# Mutating a minibinder against NifT

The target is protein NifT from Azotobacter vinelandii.

Target sequence: MPSVMIRRNDEGQLTFYIAKKDQEEIVVSLEHDSPELWGGEVTLGDGSTYFIEPIPQPKLPITVRAKRAGEA

Starting binder sequence: SAERRRRRRRRRLRRILVRLFRAFMQQNSGASKQELEQMIEPFVLNFLRRNGGGISRSEREDLKMAFELVLKDEVDDYFQ

Structure prediction before any mutation:
Amino acid sequence: MPSVMIRRNDEGQLTFYIAKKDQEEIVVSLEHDSPELWGGEVTLGDGSTYFIEPIPQPKLPITVRAKRAGEA
Amino acid sequence: SAERRRRRRRRRLRRILVRLFRAFMQQNSGASKQELEQMIEPFVLNFLRRNGGGISRSEREDLKMAFELVLKDEVDDYFQ
């Protein structure tokens, strides 16, 4: 379960940095994206999917553990 | 773009950081996992002080957060 940093880039896009791989992707969809609940299934620009535990919407950047949901 | 330059810089600095930290762990072969984990933040701060010239405060804060994760993974791998 890799550790990731999630931030907004200068263009306002949500990004997903996988530290172990030195891989940064744009988040193309996020299951929950509201002030009350943020996270869940994350789909990245390369087609891969991760899961992050849903939490109340945090201030970015944050670090979280992410689980690879399967093949893209 | 500014984002491509940030990514290239992070990639270059990450490579150097990991090489230096691996050498540091070998020089401190008696340290426990917990001791090495406690050394991560000061190691990253010192690294950025020496190698982060000309980088904005915002980018330095992002690099610090990313690099602490990178070194945490290095410690975990070392003690596997």

All structures and binding changes described here are computed predictions, not experimental observations.

1. The first trial puts A66Q into the starting design, our initial reference, and predicted affinity decreases. On helix 3 of the binder, Ala66 lies against target Met5 and Tyr17, and glutamine keeps both partners. Elsewhere, binder Arg11 loses its salt bridge to target Asp22, and binder Arg14 its hydrogen bond to the target Lys20 backbone. The longer side chain may shift how this binder sits.

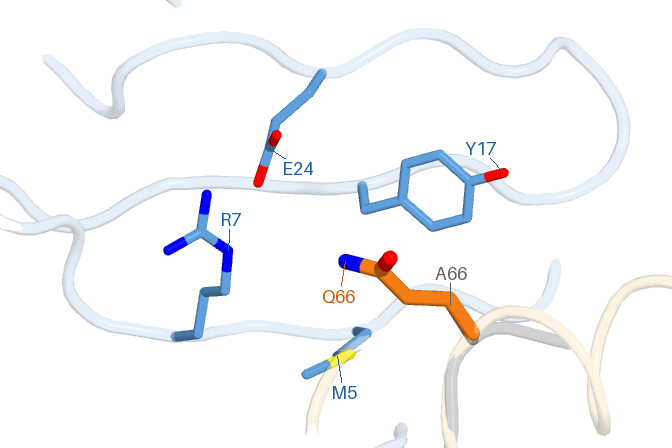
A66Q near target Met5, Arg7, Tyr17 and Glu24, with the old side chain gray, the new one orange and target residues blue. Each close-up shows one of several predicted models, with close polar atoms joined by dashes; a bond that most other predictions lack is treated as absent in the text.

2. R10W is expected to enhance affinity, and this design becomes the reference. On helix 1, binder Arg10 contacts target Tyr17 and pairs with Glu24, but also sits near the target's positive Arg7. Tryptophan only grazes that arginine, while binder Arg6 and Arg7 form salt bridges to target Glu24 and Asp22, respectively. Charge relief and new pairings seem likelier explanations than aromatic packing.

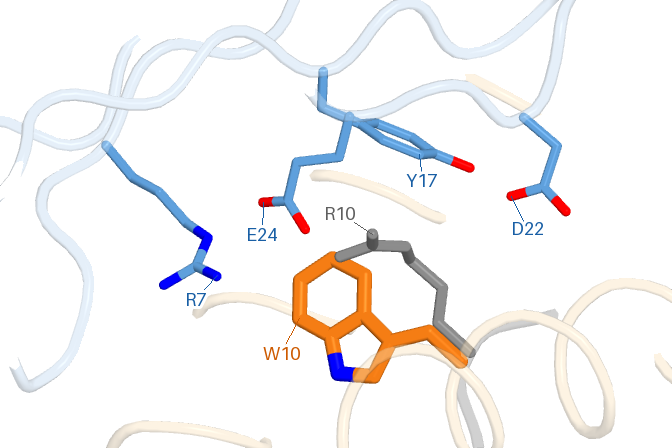
R10W with target Arg7, Tyr17, Asp22 and Glu24.

3. With R15P+A23R+D62E+V70I, predicted binding is weaker. Binder positions 15 and 23 make no lasting contact with NifT. On helix 3, Glu62 preserves the aspartate's salt bridge to target Arg7, and Ile70 reaches target Tyr17 as well as Ala19. The salt bridges just gained by binder Arg6 and Arg7 disappear, which may explain the loss, though no single mutation can be blamed.

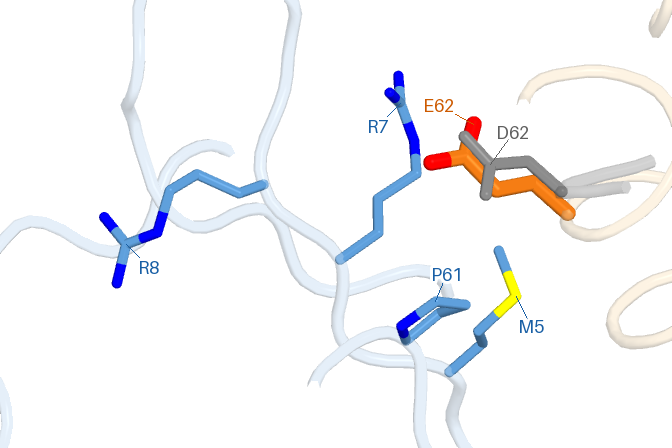
D62E with target Met5, Arg7, Arg8 and Pro61.

4. D62E alone leaves predicted affinity about the same, so the reference keeps Asp62. Either acid pairs with target Arg7, although glutamate gives up the contact with target Met5. The extra methylene appears tolerable, suggesting that the previous loss involves the other mutations.

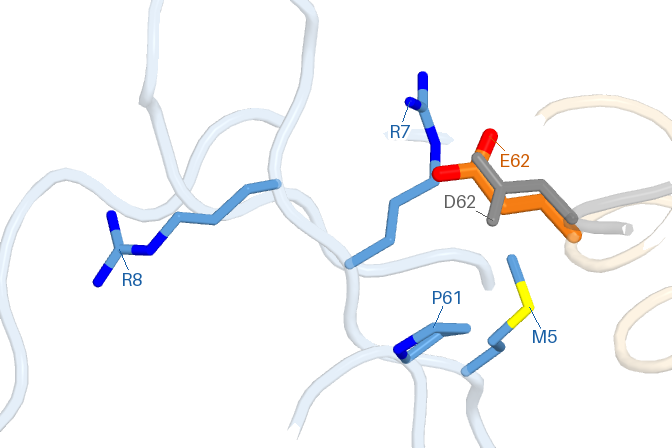
D62E on its own, beside target Met5, Arg7, Arg8 and Pro61.

5. For A2R+G52A+L69A+K72E, predicted affinity increases, and all four mutations are carried forward. Binder positions 2 and 52 stay off the target. Shrinking binder Leu69 sacrifices most of its packing against target Ser3, Val4, Met5, Ala19 and Thr63, while the new Glu72 brushes target Ser3. Binder Asp73 and Asp76 both gain salt bridges to target Arg65. A smaller side chain and a more acidic helix 3 plausibly help that pairing, but their contributions cannot be separated.

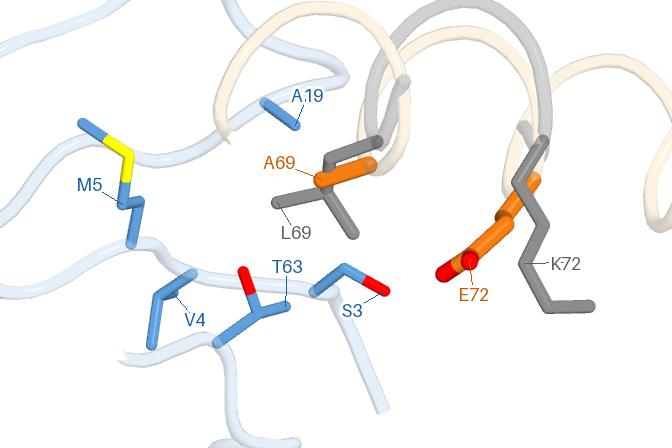
L69A+K72E with target Ser3, Val4, Met5, Ala19 and Thr63.

6. R11N+A66V+D73Y+D76Q is predicted to impair binding severely. The binder cannot be placed reliably, so only the old contacts offer clues. In the reference, Asp73 hydrogen bonds to target Ser3 and joins Asp76 in pairing with target Arg65. Neutralizing both acids is a plausible cause, though a branched valine facing target Met5 and Tyr17 could also contribute.

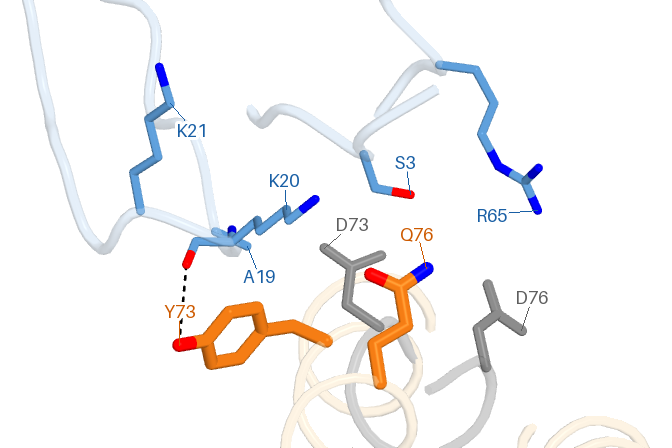
D73Y+D76Q with target Ser3, Ala19, Lys20, Lys21 and Arg65.

7. R14A+D62L+A66E is expected to reduce affinity sharply, and the resulting pose is uncertain. Binder Arg14 normally hydrogen bonds to target Tyr17 and the backbone of Ala19 and Lys20, which an alanine side chain cannot do. Leucine likewise cannot replace binder Asp62 in pairing with target Arg7, and Glu66 brings a charge to the binder surface facing target Met5. Any of these could matter.

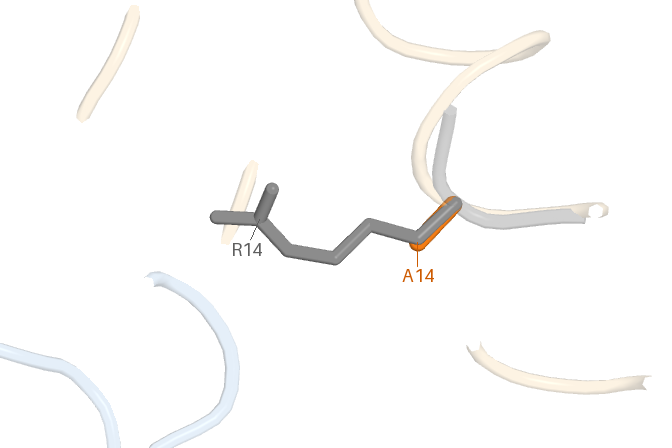
R14A, with the reference binder laid onto the new pose and no target residues drawn.

8. Predicted binding is much weaker with R7A+S29A+S56P+A66Q, and no trustworthy arrangement emerges. The binder loses Arg7, which in the reference holds target Asp22 by both side chain and backbone. The two loop serines make no persistent target contact, though replacing them could affect the fold. Gln66, unfavorable in trial 1, may add to the damage.

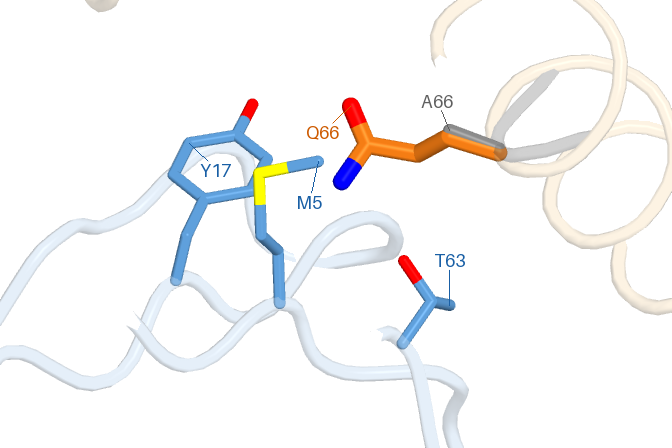
A66Q with target Met5, Tyr17 and Thr63, the reference binder laid onto the new pose.

9. With W10R+R14Q+D62Q+D73L, predicted affinity decreases steeply. The new contacts are too uncertain to interpret, but the mutations replace polar anchors across the site: binder Arg14 at the backbone of target Ala19 and Lys20, Asp62 at target Arg7, and Asp73 at target Ser3 and Arg65. Restoring binder Arg10 evidently cannot compensate.

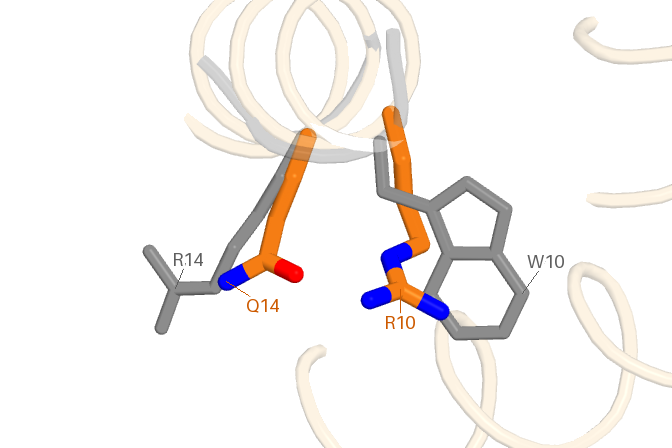
R14Q+W10R, with the reference binder superimposed on the new pose and no target residues drawn.

10. R6K+R11H+D62E+A69Y is expected to hurt binding badly, again leaving the pose unresolved. Binder Ala69 lies just within reach of target Ser3, Ala19 and Thr63, where a tyrosine ring may not fit. D62E was neutral earlier, making it a less likely culprit, but lysine may also fail to preserve the salt bridge from binder Arg6 to target Glu24.

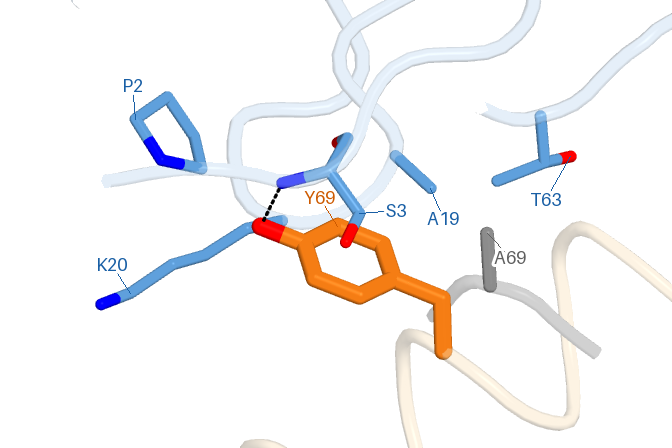
A69Y with target Pro2, Ser3, Ala19, Lys20 and Thr63.

11. W10R+A66Q gives weaker predicted binding. Where binder Trp10 only skims target Met5 and Arg7, arginine lies against target Tyr17 and pairs with Asp22 and Glu24. Binder Gln66 retains the alanine's contacts with target Met5 and Tyr17, and binder Asp73 gains a hydrogen bond to the target Ser3 backbone. These contacts look favorable and do not explain the result.

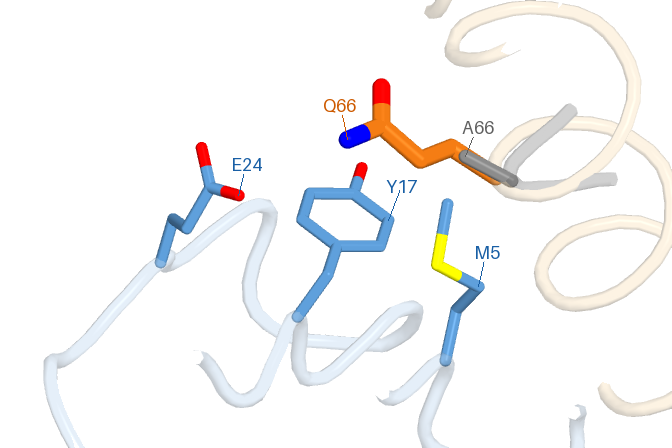
A66Q with target Met5, Tyr17 and Glu24.

12. R6I+M25L+D62I+A69L is predicted to impair binding greatly. The isoleucines remove the salt bridges from binder Arg6 to target Glu24 and from binder Asp62 to target Arg7, while position 25 remains outside the interface. Binder Leu69 presses against target Ser3, Val4 and Thr63, and binder Arg14 loses hydrogen bonds to target Tyr17 and Lys20. Added hydrophobic contact apparently fails to repay the polar losses in this combination.

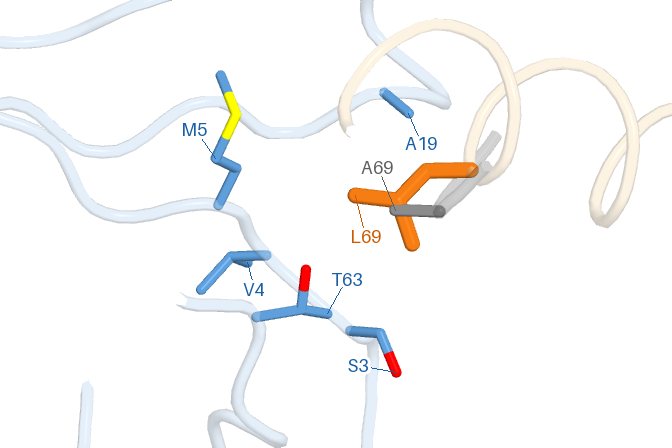
A69L with target Ser3, Val4, Met5, Ala19 and Thr63.

13. D62I+D73Y+D76E+D77R brings a large decrease in predicted affinity. Binder Ile62 touches target Met5 and Arg7 but offers no countercharge. Binder Tyr73 keeps only the contact with target Lys20, losing the aspartate's bonds to Ser3 and Arg65. The binder's Glu76 still pairs with target Arg65, and its Arg77 finds no partner. Removing so much negative charge opposite basic target residues is a likely cost.

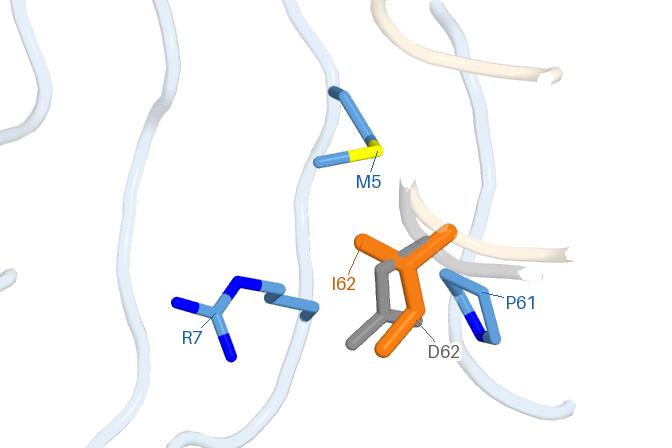
D62I with target Met5, Arg7 and Pro61.

14. W10R+R15P+A66Q is predicted to improve binding, and all three mutations enter the reference. Binder Arg10 and Gln66 make the same contacts as in trial 11, which differs only in lacking Pro15. Now binder Glu3 also engages target Arg7, Asn9 and the Asp10 backbone, while binder Arg6 and Arg7 release target Glu24 and Asp22. Proline makes no stable contact with NifT, so it may act by bending or loosening helix 1. Its benefit could depend on context, since it was also in the unfavorable set of trial 3.

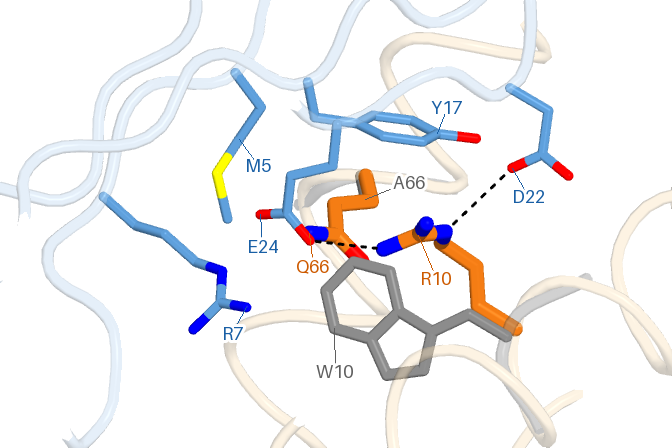
A66Q+W10R with target Met5, Arg7, Tyr17, Asp22 and Glu24.

15. R6I+D62T+A69L+D73V is expected to reduce affinity. Binder positions 6 and 62 lose their salt bridges to target Asp10 and Arg7, respectively. Binder Leu69 restores broad packing around target Val4 and Met5, but Val73 cannot reproduce the aspartate's hydrogen bonds to target Ser3 or its pairing with Arg65. Losing that polar network may outweigh the extra packing.

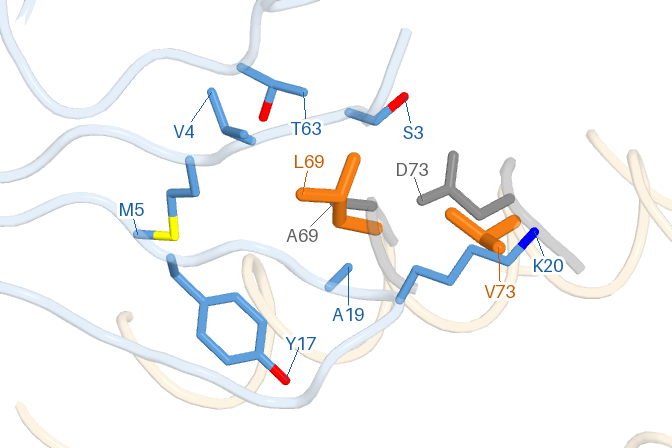
D73V+A69L with target residues including Ser3, Met5, Ala19, Lys20 and Thr63.

16. With D62I+Q66K+D73Y, predicted binding is probably weaker. Binder Lys66 stays against target Met5 and Tyr17 and gains a salt bridge to Glu24, but approaches the target's positive Arg7, which binder Ile62 cannot neutralize. Binder Tyr73 again forfeits the bonds to target Ser3 and Arg65. The binder's Glu72 picks up that arginine, perhaps cushioning the loss.

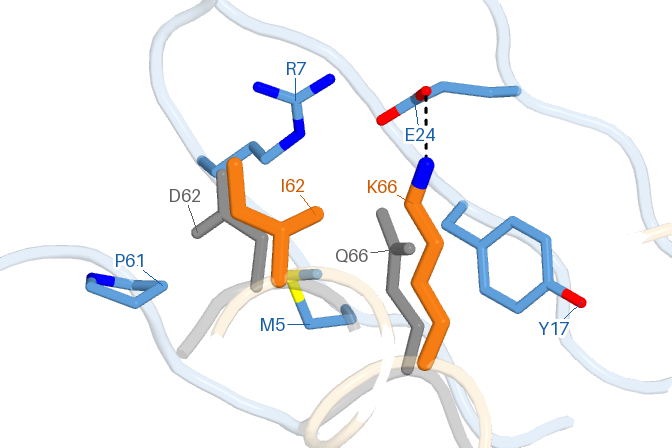
Q66K+D62I with target Met5, Arg7, Tyr17, Glu24 and Pro61.

17. Q66M+V70T+D73Y+D76E makes predicted binding far weaker. Binder Met66 adds target Arg7 to the glutamine's contacts, but the other mutated sites on helix 3 all loosen. Thr70 scarcely reaches target Tyr17 and Ala19, Tyr73 loses target Ser3 and Arg65, and Glu76 retains only a glancing contact with that arginine. Losing both salt bridges to target Arg65 along with the valine's packing could explain the size of the drop.

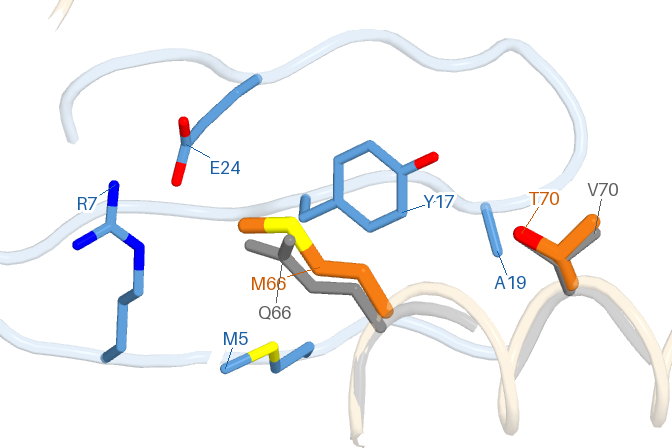
Q66M+V70T with target Met5, Arg7, Tyr17, Ala19 and Glu24.

18. R6I+D62I is expected to help binding, and the pair joins the reference. Binder Ile6 gives up a salt bridge to target Asp10 but removes a positive charge near target Arg7. Binder Ile62 rests against that arginine without the former salt bridge. Meanwhile, hydrogen bonds appear from binder Gln66 to target Glu24 and from binder Glu72 to target Ser3, and together with reduced repulsion they may account for the gain. Both isoleucines were also in trial 12, so that loss presumably involved the accompanying mutations or the different reference.

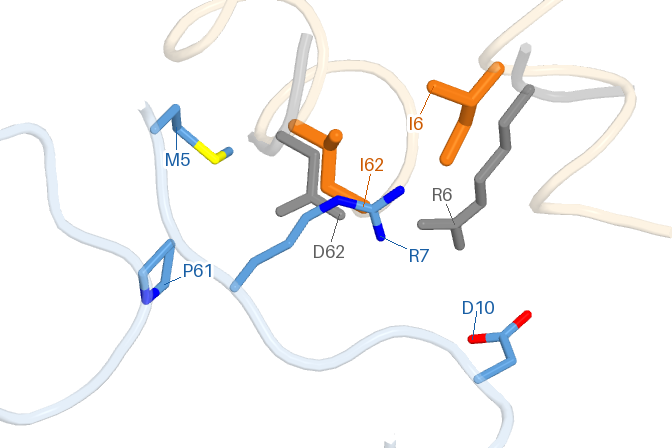
D62I+R6I with target Met5, Arg7, Asp10 and Pro61.

19. With V70T, predicted affinity decreases, and the reference keeps valine. Binder Val70 sits against target Tyr17 and Ala19, whereas threonine makes only marginal contact with them. Binder Glu72 also switches from target Ser3 to Arg65. Because valine and threonine are similar in shape, swapping a methyl for a hydroxyl suggests that this patch prefers a nonpolar partner.

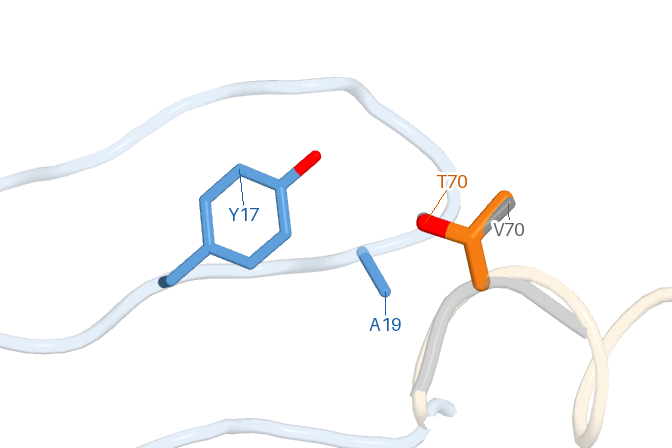
V70T with target Tyr17 and Ala19.

The best design overall comes from trial 18, and its predicted binding is far stronger than that of the start. It carries A2R+R6I+R15P+G52A+D62I+A66Q+L69A+K72E, with position 10 back at its original arginine.

Final binder sequence: SRERRIRRRRRRLRPILVRLFRAFMQQNSGASKQELEQMIEPFVLNFLRRNAGGISRSEREILKMQFEAVLEDEVDDYFQ

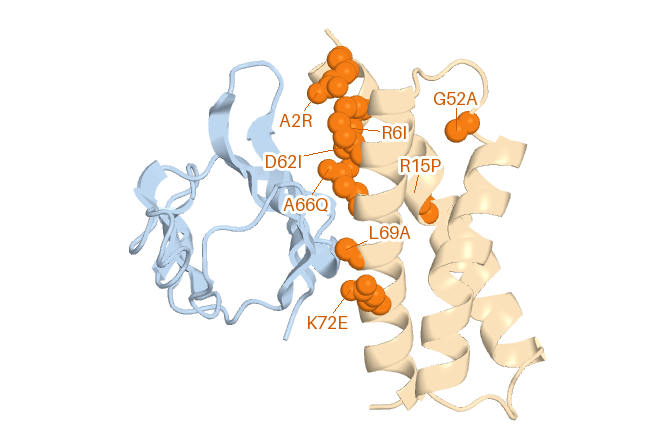
The final complex, with the target pale blue, the binder pale orange and side chains that differ from the start as orange spheres.

Against NifT, the predictions favor a compact hydrophobic center flanked by polar anchors. On binder helix 3, Met65 covers target Met5, Pro61 and Ile62, while a nonpolar Val70 meets target Tyr17 and Ala19. A small residue appears preferable at binder position 69, although it was never tested alone. Further along, the favored side chains are acidic: Glu72 for target Ser3, Asp73 for target Ser3 and Arg65, Asp76 for target Arg65, and Asp77 for target Lys20.

On binder helix 1, the modelled interface uses arginine at position 14 to reach the backbone of target Ala19 and Lys20, and at position 10 to pair with target Asp22 and Glu24. Tryptophan was favored at position 10 earlier, when neighboring arginines served those acids. Binder Arg2 and Glu3 add complementary charges for target Asp10 and Arg7, respectively.

Other preferences depend on context. Binder position 62 can meet target Arg7 with an acid or, alongside Ile6, with isoleucine, and Gln66 appears in improved designs only together with Arg10 and Pro15. The predictions argue against a polar threonine at binder position 70 and, on the less direct evidence of combined mutations, against adding bulk at position 69 or replacing Arg14 or Asp73.